# Designing an antibody Fv against a bacterial DUF4325 domain protein

The target is a DUF4325 domain-containing protein from bacteria; the sequence shown may be only one domain of it. The binder is an antibody Fv, a VH paired with a VL. Nothing here was tested at the bench: the structures and every effect on binding are model predictions.

Target sequence: MAVLPMLKINIKKEFREDYLSRAAGEKLRSKILEARQRGERVELDFSGVTIASVSFFDEGIAKLAEQGWTKKKFEESVHLKDLQARDKILLQEICENRGLV

Starting design: VH: EVQLQQFGAELVKPGASVKISCKASGYTFTSYLMDWVKQSHGKSLEWIGDITPEEGDTVYNQKFKGKATLTVDKSSSTAYMELRSLTSEDTAIYYCARSRVGTFDHWGQGTSVTVSS VL: DIVMTQSPSSLSVSAGEKVTMSCKSSQSLNAGSDGNQGLAWYQQKPGQPPKLLISGASKRASGVPDRFTGSGSGTDFTLTISSVQAEDLAVYYCQNADVLPKTFGAGTKLELK

This is the structural model for those sequences.
Amino acid sequence: MAVLPMLKINIKKEFREDYLSRAAGEKLRSKILEARQRGERVELDFSGVTIASVSFFDEGIAKLAEQGWTKKKFEESVHLKDLQARDKILLQEICENRGLV
Amino acid sequence: EVQLQQFGAELVKPGASVKISCKASGYTFTSYLMDWVKQSHGKSLEWIGDITPEEGDTVYNQKFKGKATLTVDKSSSTAYMELRSLTSEDTAIYYCARSRVGTFDHWGQGTSVTVSS
Amino acid sequence: DIVMTQSPSSLSVSAGEKVTMSCKSSQSLNAGSDGNQGLAWYQQKPGQPPKLLISGASKRASGVPDRFTGSGSGTDFTLTISSVQAEDLAVYYCQNADVLPKTFGAGTKLELK
């Protein structure tokens, strides 16, 4: 299997100041699912932002569990770049709540 | 079992500083954020900030920047908060709390700080 | 900052009665029905620290009796105690747990009689 193409999403540029909302999260999740359907991986670049939003992470990432995603499928499909330690802890906790493990 | 141990009281003079502690046990200290919360006059609760125990990275409520400093000692599983330039408005009970998904699932018993006028 | 407004400020009820208290946020906490909403409820008895009752607007914390029910979405949230017992006398606080800074309501004090 050849290396899958990579879609790069810069969170700050894509969402500007709206990266705290459920609506922004829903758009992110749609982009991830569409990229997977096209056989692409996704890089999410968190450079320059502190998210600290349950709504954004839950809607954008943890709800991938509703599409049958596991932690393994997520890690194969999505790379998280420059996510701050505080936000890593938060994201892990939200994913645990949804069963994305 | 998760426990957060705080000492009960500090009496301090205006202008001084105080450093209060919160000793954690019963869980992996570095896996959760540690938060601090102020409760004035038995009613209002105010979030002061949080710290990542592994990295020592802090986020403060803007209201408490310059007033509070959060630190940890990983080797003793102890979190600290220093309050500086104390005034009567700093008289309150101060709680440490472990957070998960932004909520506080375990709380210390609180340290009462009284600033004499 | 998200302002959390609780009402009423106090309630006086007889044991066994149903109690409902309100928490309103100044902006949407993007609540759905699924329990990862950033809204929490705490109980604080006299002389004690707060205790987590409800997370995600509706998920009871471990050991919390079934008589406590959290509900609501968006900006409007409710804590209900279906049959108040003597040990439920406390101040109840709601909290924005969604975005920073984390903020609390002023509390609703529950009294018997």

Residues are numbered sequentially along each chain, not by an antibody scheme. "The parent" is the best design so far, and each step is compared with it.

## The site and the starting interface

The site joins a small, mostly neutral stretch, target Ala52 to Ser55, to helix surfaces rich in charge: basic Arg22, Arg86 and Arg98, and acidic Asp58, Glu93 and Glu96.

In the starting model, VH covers Arg86 with Leu33, Asp50, Thr52 and Val59, and Asp50 forms a salt bridge there. VH Arg100, in CDR-H3, pairs with target Glu96 and hydrogen-bonds to Asn97 and the backbone of Glu93. In VL, CDR-L1 places Asp34 against target Arg98 and Asn36 against Asp58 and Asn97. CDR-L3 lies along the neutral stretch: Asp98 hydrogen-bonds around Val54 and Ser55, while Val99 and Leu100 pack on Ser53 and Ala52.

## Step 1: VL p.Asp34Arg + p.Asp98Ser + p.Leu100Arg

This triple mutation is predicted to bind far worse than the parent, which stays as it was. The model finds no settled placement for the altered loops. In the parent, VL Asp34 forms a salt bridge with target Arg98, Asp98 hydrogen-bonds to Val54 and Ser55, and Leu100 packs on Ala52. Arginine at 34 probably repels Arg98, though the three changes cannot be separated.

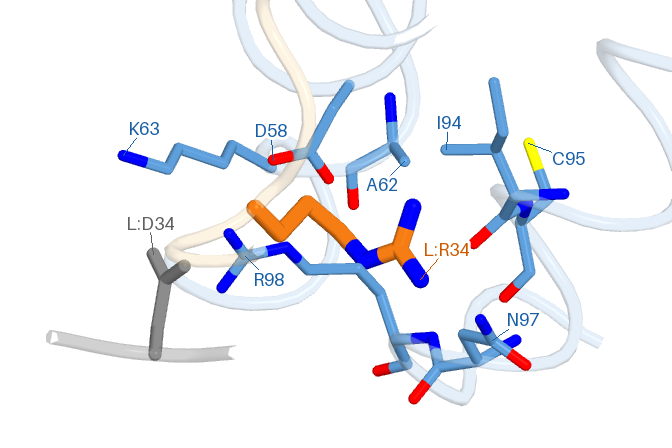
VL p.Asp34Arg modelled on the parent's pose, near target Asp58, Asn97 and Arg98; old side chain gray, new one orange, target residues blue. These views use one predicted model apiece and draw its polar contacts as dashes; the description keeps to bonds found in a majority of the models.

## Step 2: VH p.Leu33Tyr + VH p.Val101Gly + VL p.Asn36Tyr

Computed binding goes down by a large margin, and the parent is kept. VH Leu33 (CDR-H1) had packed on target Arg86 and Ile89, VH Val101 (CDR-H3) on Val54 and Glu93, and VL Asn36 (CDR-L1) had hydrogen-bonded to Asp58 and Asn97. No reliable contacts replace these. The bulk of two tyrosines may be hard to fit in, while glycine gives up a side chain altogether.

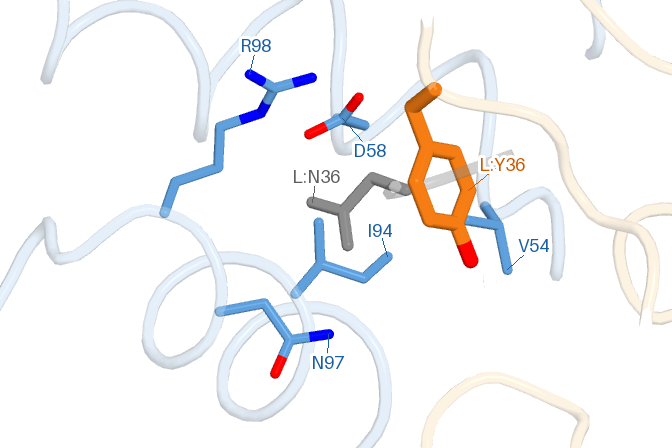
VL p.Asn36Tyr modelled on the parent's pose, beside target Val54, Asp58, Asn97 and Arg98.

## Step 3: VL p.Asp34Ile + p.Asp98His + p.Leu100Asp

The combination scores far below the parent, so none of it is carried forward. Again the model cannot settle on a bound arrangement. Isoleucine at VL 34 has no charge to offer target Arg98, and aspartate at VL 100 puts a charged group where leucine had packed on Ala52. Either loss could contribute; the effect of histidine at 98 cannot be told apart.

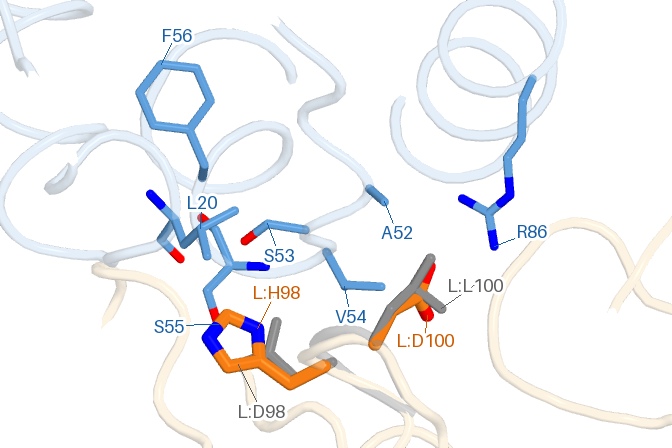
VL p.Asp98His and p.Leu100Asp modelled on the parent's pose, near target Ala52, Ser53, Val54 and Ser55.

## Step 4: VH p.Arg100Gln + VL p.Val99Ala + VL p.Leu100Met

These mutations are computed to be strongly unfavorable, and the parent stands. VH Arg100 had bridged to target Glu96 and bonded to Asn97 and the Glu93 backbone; VL Val99 and Leu100 had packed on Ser53 and Ala52. The altered complex has no dependable pose. Glutamine is polar but uncharged, so losing the attraction to Glu96 is a plausible cause, while the two CDR-L3 changes are milder in character.

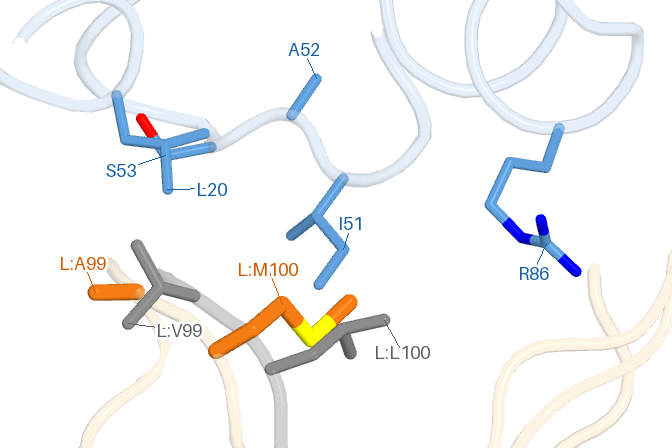
VL p.Leu100Met and p.Val99Ala near target Leu20, Ala52 and Ser53.

## Step 5: VH p.Asp50Lys + VL p.Asp34Glu + VL p.Val99Ala

The triple is predicted to bind much more weakly, and the parent is unchanged. VH Asp50, in CDR-H2, makes a salt bridge with target Arg86; lysine there would set two positive charges against each other, a likely source of trouble. VL p.Asp34Glu keeps its charge but is longer, and p.Val99Ala trims the packing on Ser53. Their separate shares are unknown, as no confident placement emerges.

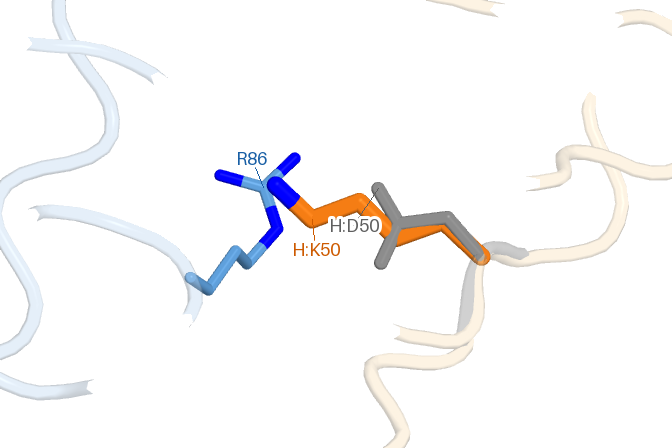
VH p.Asp50Lys modelled on the parent's pose, facing target Arg86.

## Step 6: VL p.Asn30Leu + p.Gly32Ser + p.Asp98Asn

This set scores above the parent, and all three mutations are carried forward. VL Leu30 still packs on target Arg22, and its backbone now hydrogen-bonds to Ser55. Ser32 gains hydrogen bonds to Asp58 and Arg98, where glycine had no steady contact, and neighboring Ser33 now bonds to Glu59. Asn98 keeps hydrogen bonds to Val54 and Ser55. VL Asn36 pays a price, losing its bond to Asn97. The charge at 98 may be dispensable because it had no basic partner among its contacts.

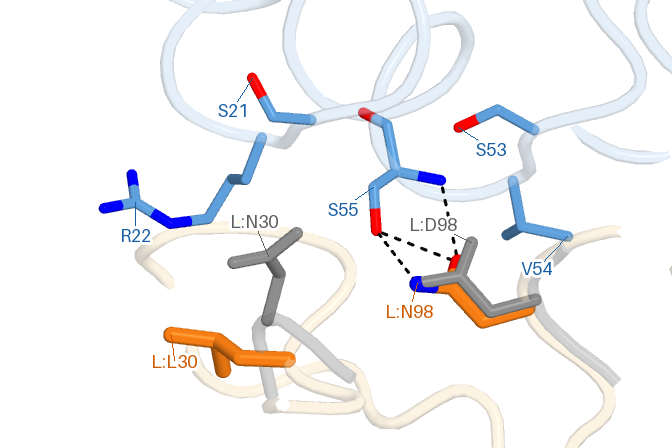
VL p.Asp98Asn and p.Asn30Leu near target Arg22, Ser53, Val54 and Ser55.

## Step 7: VH p.Thr52Val + p.Val101Ala + p.Gly102His

Computed binding goes up again, and the three VH mutations join the parent. In CDR-H3, His102 packs on target Ala52 and Leu90, which glycine had hardly reached. Ala101 gives up valine's packing on Val54 and Glu93 but keeps its backbone hydrogen bond to Glu93. In CDR-H2, Val52 stays on Arg86 and lets go of Ala85. The extra surface of His102 is a reasonable explanation, though the mutations were made together.

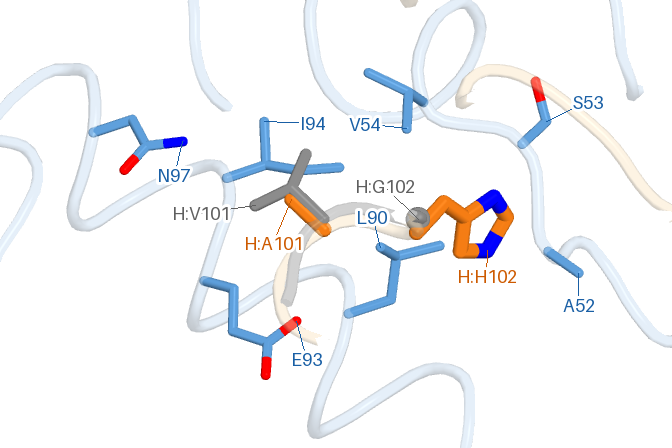
VH p.Val101Ala and p.Gly102His near target Ala52, Val54, Leu90 and Glu93.

## Step 8: VH p.Ser31Gly + VH p.Asp50Thr + VL p.Val99Pro

The new set is predicted to bind far worse, leaving the parent in place. VH Ser31 (CDR-H1) only grazes target Ile89 and Glu93, but VH Asp50 holds the salt bridge to Arg86 and VL Val99 packs on Ser53. Threonine cannot supply the lost negative charge, which may matter most here. Proline also stiffens CDR-L3, and with no settled pose the contributions stay mixed.

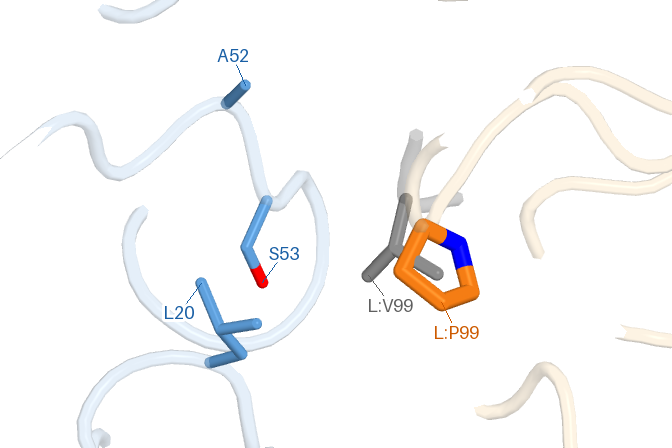
VL p.Val99Pro modelled on the parent's pose, near target Leu20, Ala52 and Ser53.

## Step 9: VH p.Thr58Ala + VH p.His102Phe + VL p.Asn98Leu

The trio is computed to be unfavorable, by a plain rather than a large margin, and is not kept. VH Phe102 holds on to target Ala52 and Leu90 and adds Val54. VL Leu98 retains the backbone-to-backbone hydrogen bond with Val54 but loses its side-chain bonds to Ser55 and the Val54 backbone. A greasy side chain cannot replace those polar contacts, which probably outweighs the added packing. VH Thr58 had only a marginal contact with Arg86.

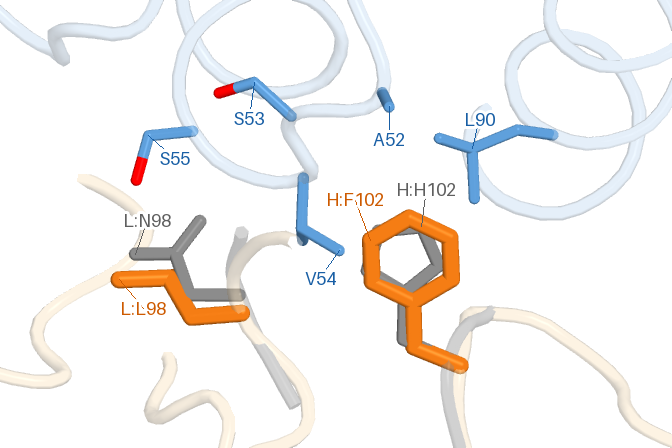
VL p.Asn98Leu and VH p.His102Phe near target Ala52, Val54, Ser55 and Leu90.

## Step 10: VH p.Thr58Gln + VH p.Arg100Ala + VL p.Ala31Asn

Binding is predicted to be far weaker, and the parent carries on without these mutations. VH Arg100 is the anchor among the three, with its salt bridge to target Glu96 and its bonds to Glu93 and Asn97. Alanine removes the charge and the reach together, a likely reason the model offers no stable answer. VH Thr58 and VL Ala31 make only light contacts in the parent, so their roles remain unclear.

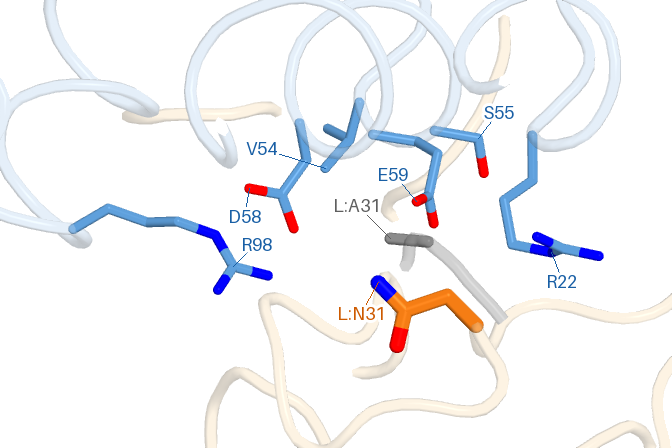
VL p.Ala31Asn modelled on the parent's pose, near target Arg22, Ser55, Asp58 and Glu59.

## Step 11: VH p.Ala101Val + VL p.Ser33Asp + VL p.Asn98Leu

The combination scores far below the parent and is dropped. VL Asp33 gains a salt bridge to target Lys63 but sits near acidic Glu26 and Glu59, a probable source of repulsion. VH Val101 packs on Leu90 and Glu93, yet its backbone bond to Glu93 disappears, and Arg100 trades its hydrogen bonds to Glu93 and Asn97 for a salt bridge with Glu93. VL Leu98 again lacks the side-chain hydrogen bonds of asparagine.

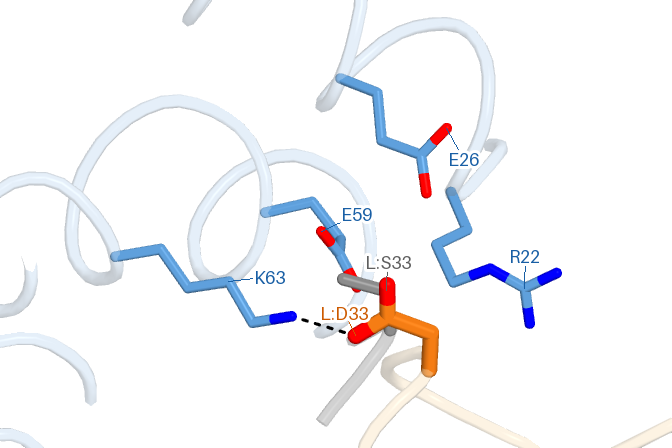
VL p.Ser33Asp near target Glu26, Glu59 and Lys63.

## Step 12: VH p.Ala101Val + VH p.His102Leu + VL p.Asn98Leu

Computed binding drops sharply, so the parent holds. VH Val101 and Arg100 change much as in the previous step, with Arg100 losing its bond to target Asn97. VH Leu102 makes only slight contact with Ala52 and Val54, where histidine had packed on Ala52 and Leu90. VL Leu98 keeps just the backbone pairing with Val54. Swapping polar side chains for greasy ones seems to cost more than it returns, though the blame cannot be divided.

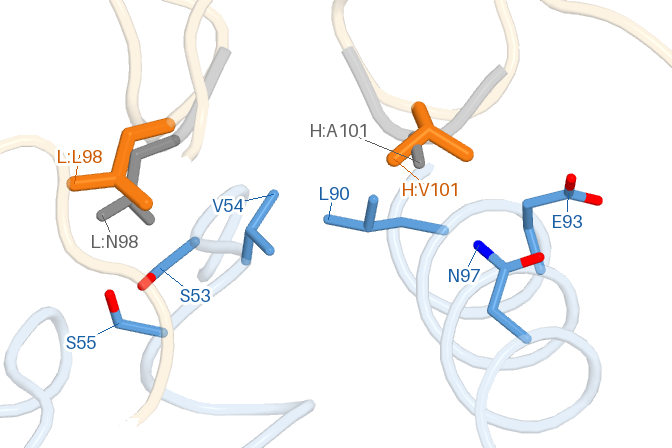
VL p.Asn98Leu and VH p.Ala101Val near target Val54, Ser55, Glu93 and Asn97.

## Step 13: VH p.Asp57Glu + p.Ser99Arg + p.Ala101Phe

This VH triple is predicted to bind far worse than the parent, which is retained. The whole pose shifts. Phe101 packs on target Glu93, Ile94 and Asn97, but Arg100 loses its salt bridge to Glu96 and its bonds to Glu93 and Asn97. Arg99 comes close to Arg86, like charge against like, and Glu57 no longer makes the backbone hydrogen bond to Arg86. The large ring at 101 may be what displaces Arg100.

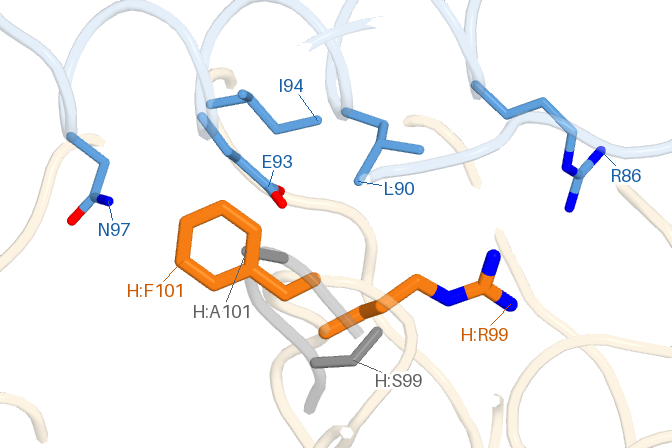
VH p.Ala101Phe and p.Ser99Arg near target Arg86, Glu93, Ile94 and Asn97.

## Step 14: VH p.Tyr32Phe + VL p.Ser33Asp + VL p.Ala97Pro

The mutations are computed to be highly unfavorable together, and the parent does not change. VL Ser33 had hydrogen-bonded to target Glu59 and Lys63; aspartate brings a negative charge toward Glu59, which may again repel it. VH Tyr32 and VL Ala97 touch Glu93 and Val54 only lightly, so the contacts say little about their part. No trustworthy bound arrangement results.

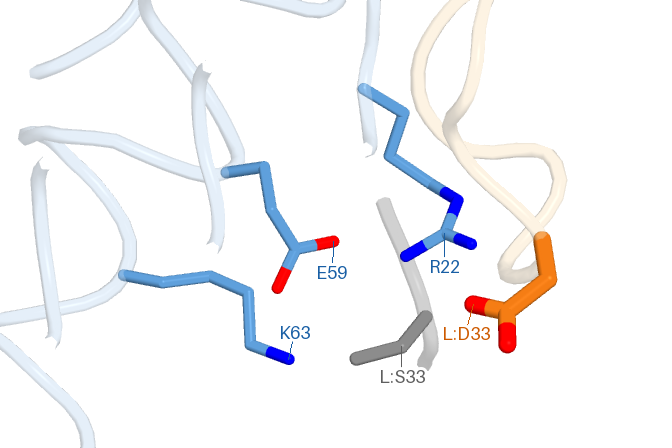
VL p.Ser33Asp modelled on the parent's pose, near target Arg22, Glu59 and Lys63.

## Step 15: VH p.Ser31Lys + VH p.Tyr32His + VL p.Gly38Ala

The set is predicted to bind better than the parent, and all three mutations are adopted. VH Lys31 and His32 still make only glancing contact with target Glu93, though lysine's positive charge may suit that acidic neighbor. VL Ala38, at the far end of CDR-L1, now packs on Val54, which glycine did not touch. VH His102 also reaches Val54, and VL Ala31 settles on Ser55, while the Leu30 backbone loses its bond to Ser55.

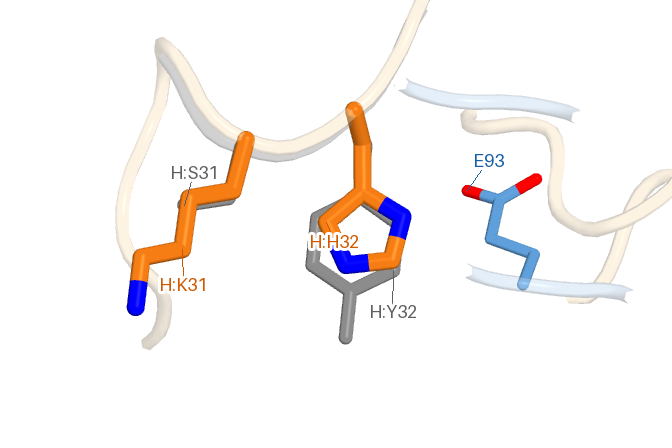
VH p.Ser31Lys and p.Tyr32His near target Glu93.

## Step 16: VH p.His102Gln + VL p.Ser32Gly + VL p.Asn98Leu

Computed binding falls a long way below the parent, and none of the three is kept. VH Gln102 packs on target Leu90 but leaves Ala52 and Val54. VL Gly32 loses the hydrogen bonds to Asp58 and Arg98, and Leu98 loses those its side chain made to Val54 and Ser55. VL Asp34 also moves off Lys63 and close to Asp58. Removing several polar groups at once is a likely cause, but not one that can be assigned to a single position.

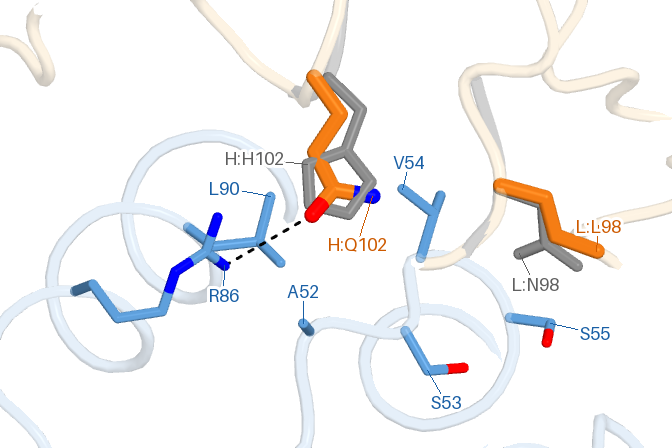
VL p.Asn98Leu and VH p.His102Gln near target Ala52, Val54, Ser55 and Leu90.

## The resulting design

The best design is the parent adopted at step 15. It carries VH p.Ser31Lys + p.Tyr32His + p.Thr52Val + p.Val101Ala + p.Gly102His and VL p.Asn30Leu + p.Gly32Ser + p.Gly38Ala + p.Asp98Asn. It is predicted to bind far better than the starting design, with a confident modelled interface.

Final design: VH: EVQLQQFGAELVKPGASVKISCKASGYTFTKHLMDWVKQSHGKSLEWIGDIVPEEGDTVYNQKFKGKATLTVDKSSSTAYMELRSLTSEDTAIYYCARSRAHTFDHWGQGTSVTVSS VL: DIVMTQSPSSLSVSAGEKVTMSCKSSQSLLASSDGNQALAWYQQKPGQPPKLLISGASKRASGVPDRFTGSGSGTDFTLTISSVQAEDLAVYYCQNANVLPKTFGAGTKLELK

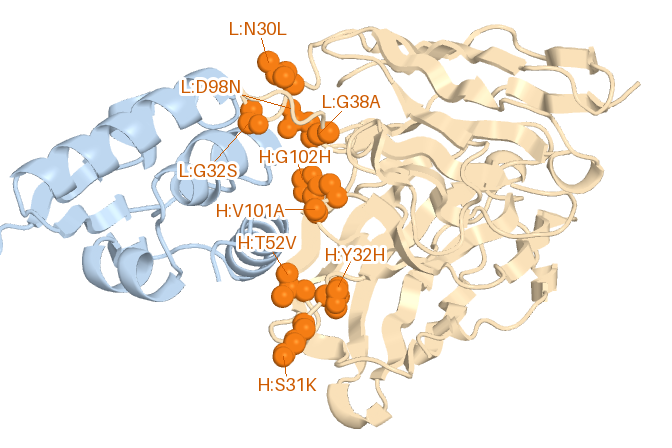
The whole final complex, target pale blue and binder pale orange, with the side chains that differ from the start shown as orange spheres.

## What this target wants from a binder

The predictions favor matching charge on the helices. At VH 50, aspartate faces target Arg86, and sets containing lysine or threonine there fare far worse. At VH 100, arginine serves Glu96, Glu93 and Asn97, and sets with glutamine or alanine fail just as badly in the model. At VL 34, aspartate pairs with Arg98; arginine, isoleucine and even glutamate all appear in losing sets, so both charge and length may count.

Along target Ala52 to Ser55, they favor small or moderately sized neutral contacts with well-placed hydrogen bonds. Asparagine at VL 98 belongs to an improved set, whereas leucine there is in a losing set each time it is tried, always with partners. VL Val99 and Leu100 are best left alone on present evidence, since no set that changes them improves the prediction.

In CDR-H3, alanine at 101 with histidine at 102 is the favored pair. Valine or phenylalanine at 101, and phenylalanine, leucine or glutamine at 102, appear only in sets that score below the parent. In CDR-L1, serine at 32 and 33 suits the polar surface around Asp58, Glu59, Lys63 and Arg98; aspartate at 33 is a risk beside Glu59.

The main things to avoid are like charges near Arg86, Arg98 or Glu59, and greasy replacements for side chains that hydrogen-bond. Extra packing does not rescue such losses in these models. Because mutations were always made in groups, each lesson about a single position remains tentative, and testing them one at a time would sharpen it.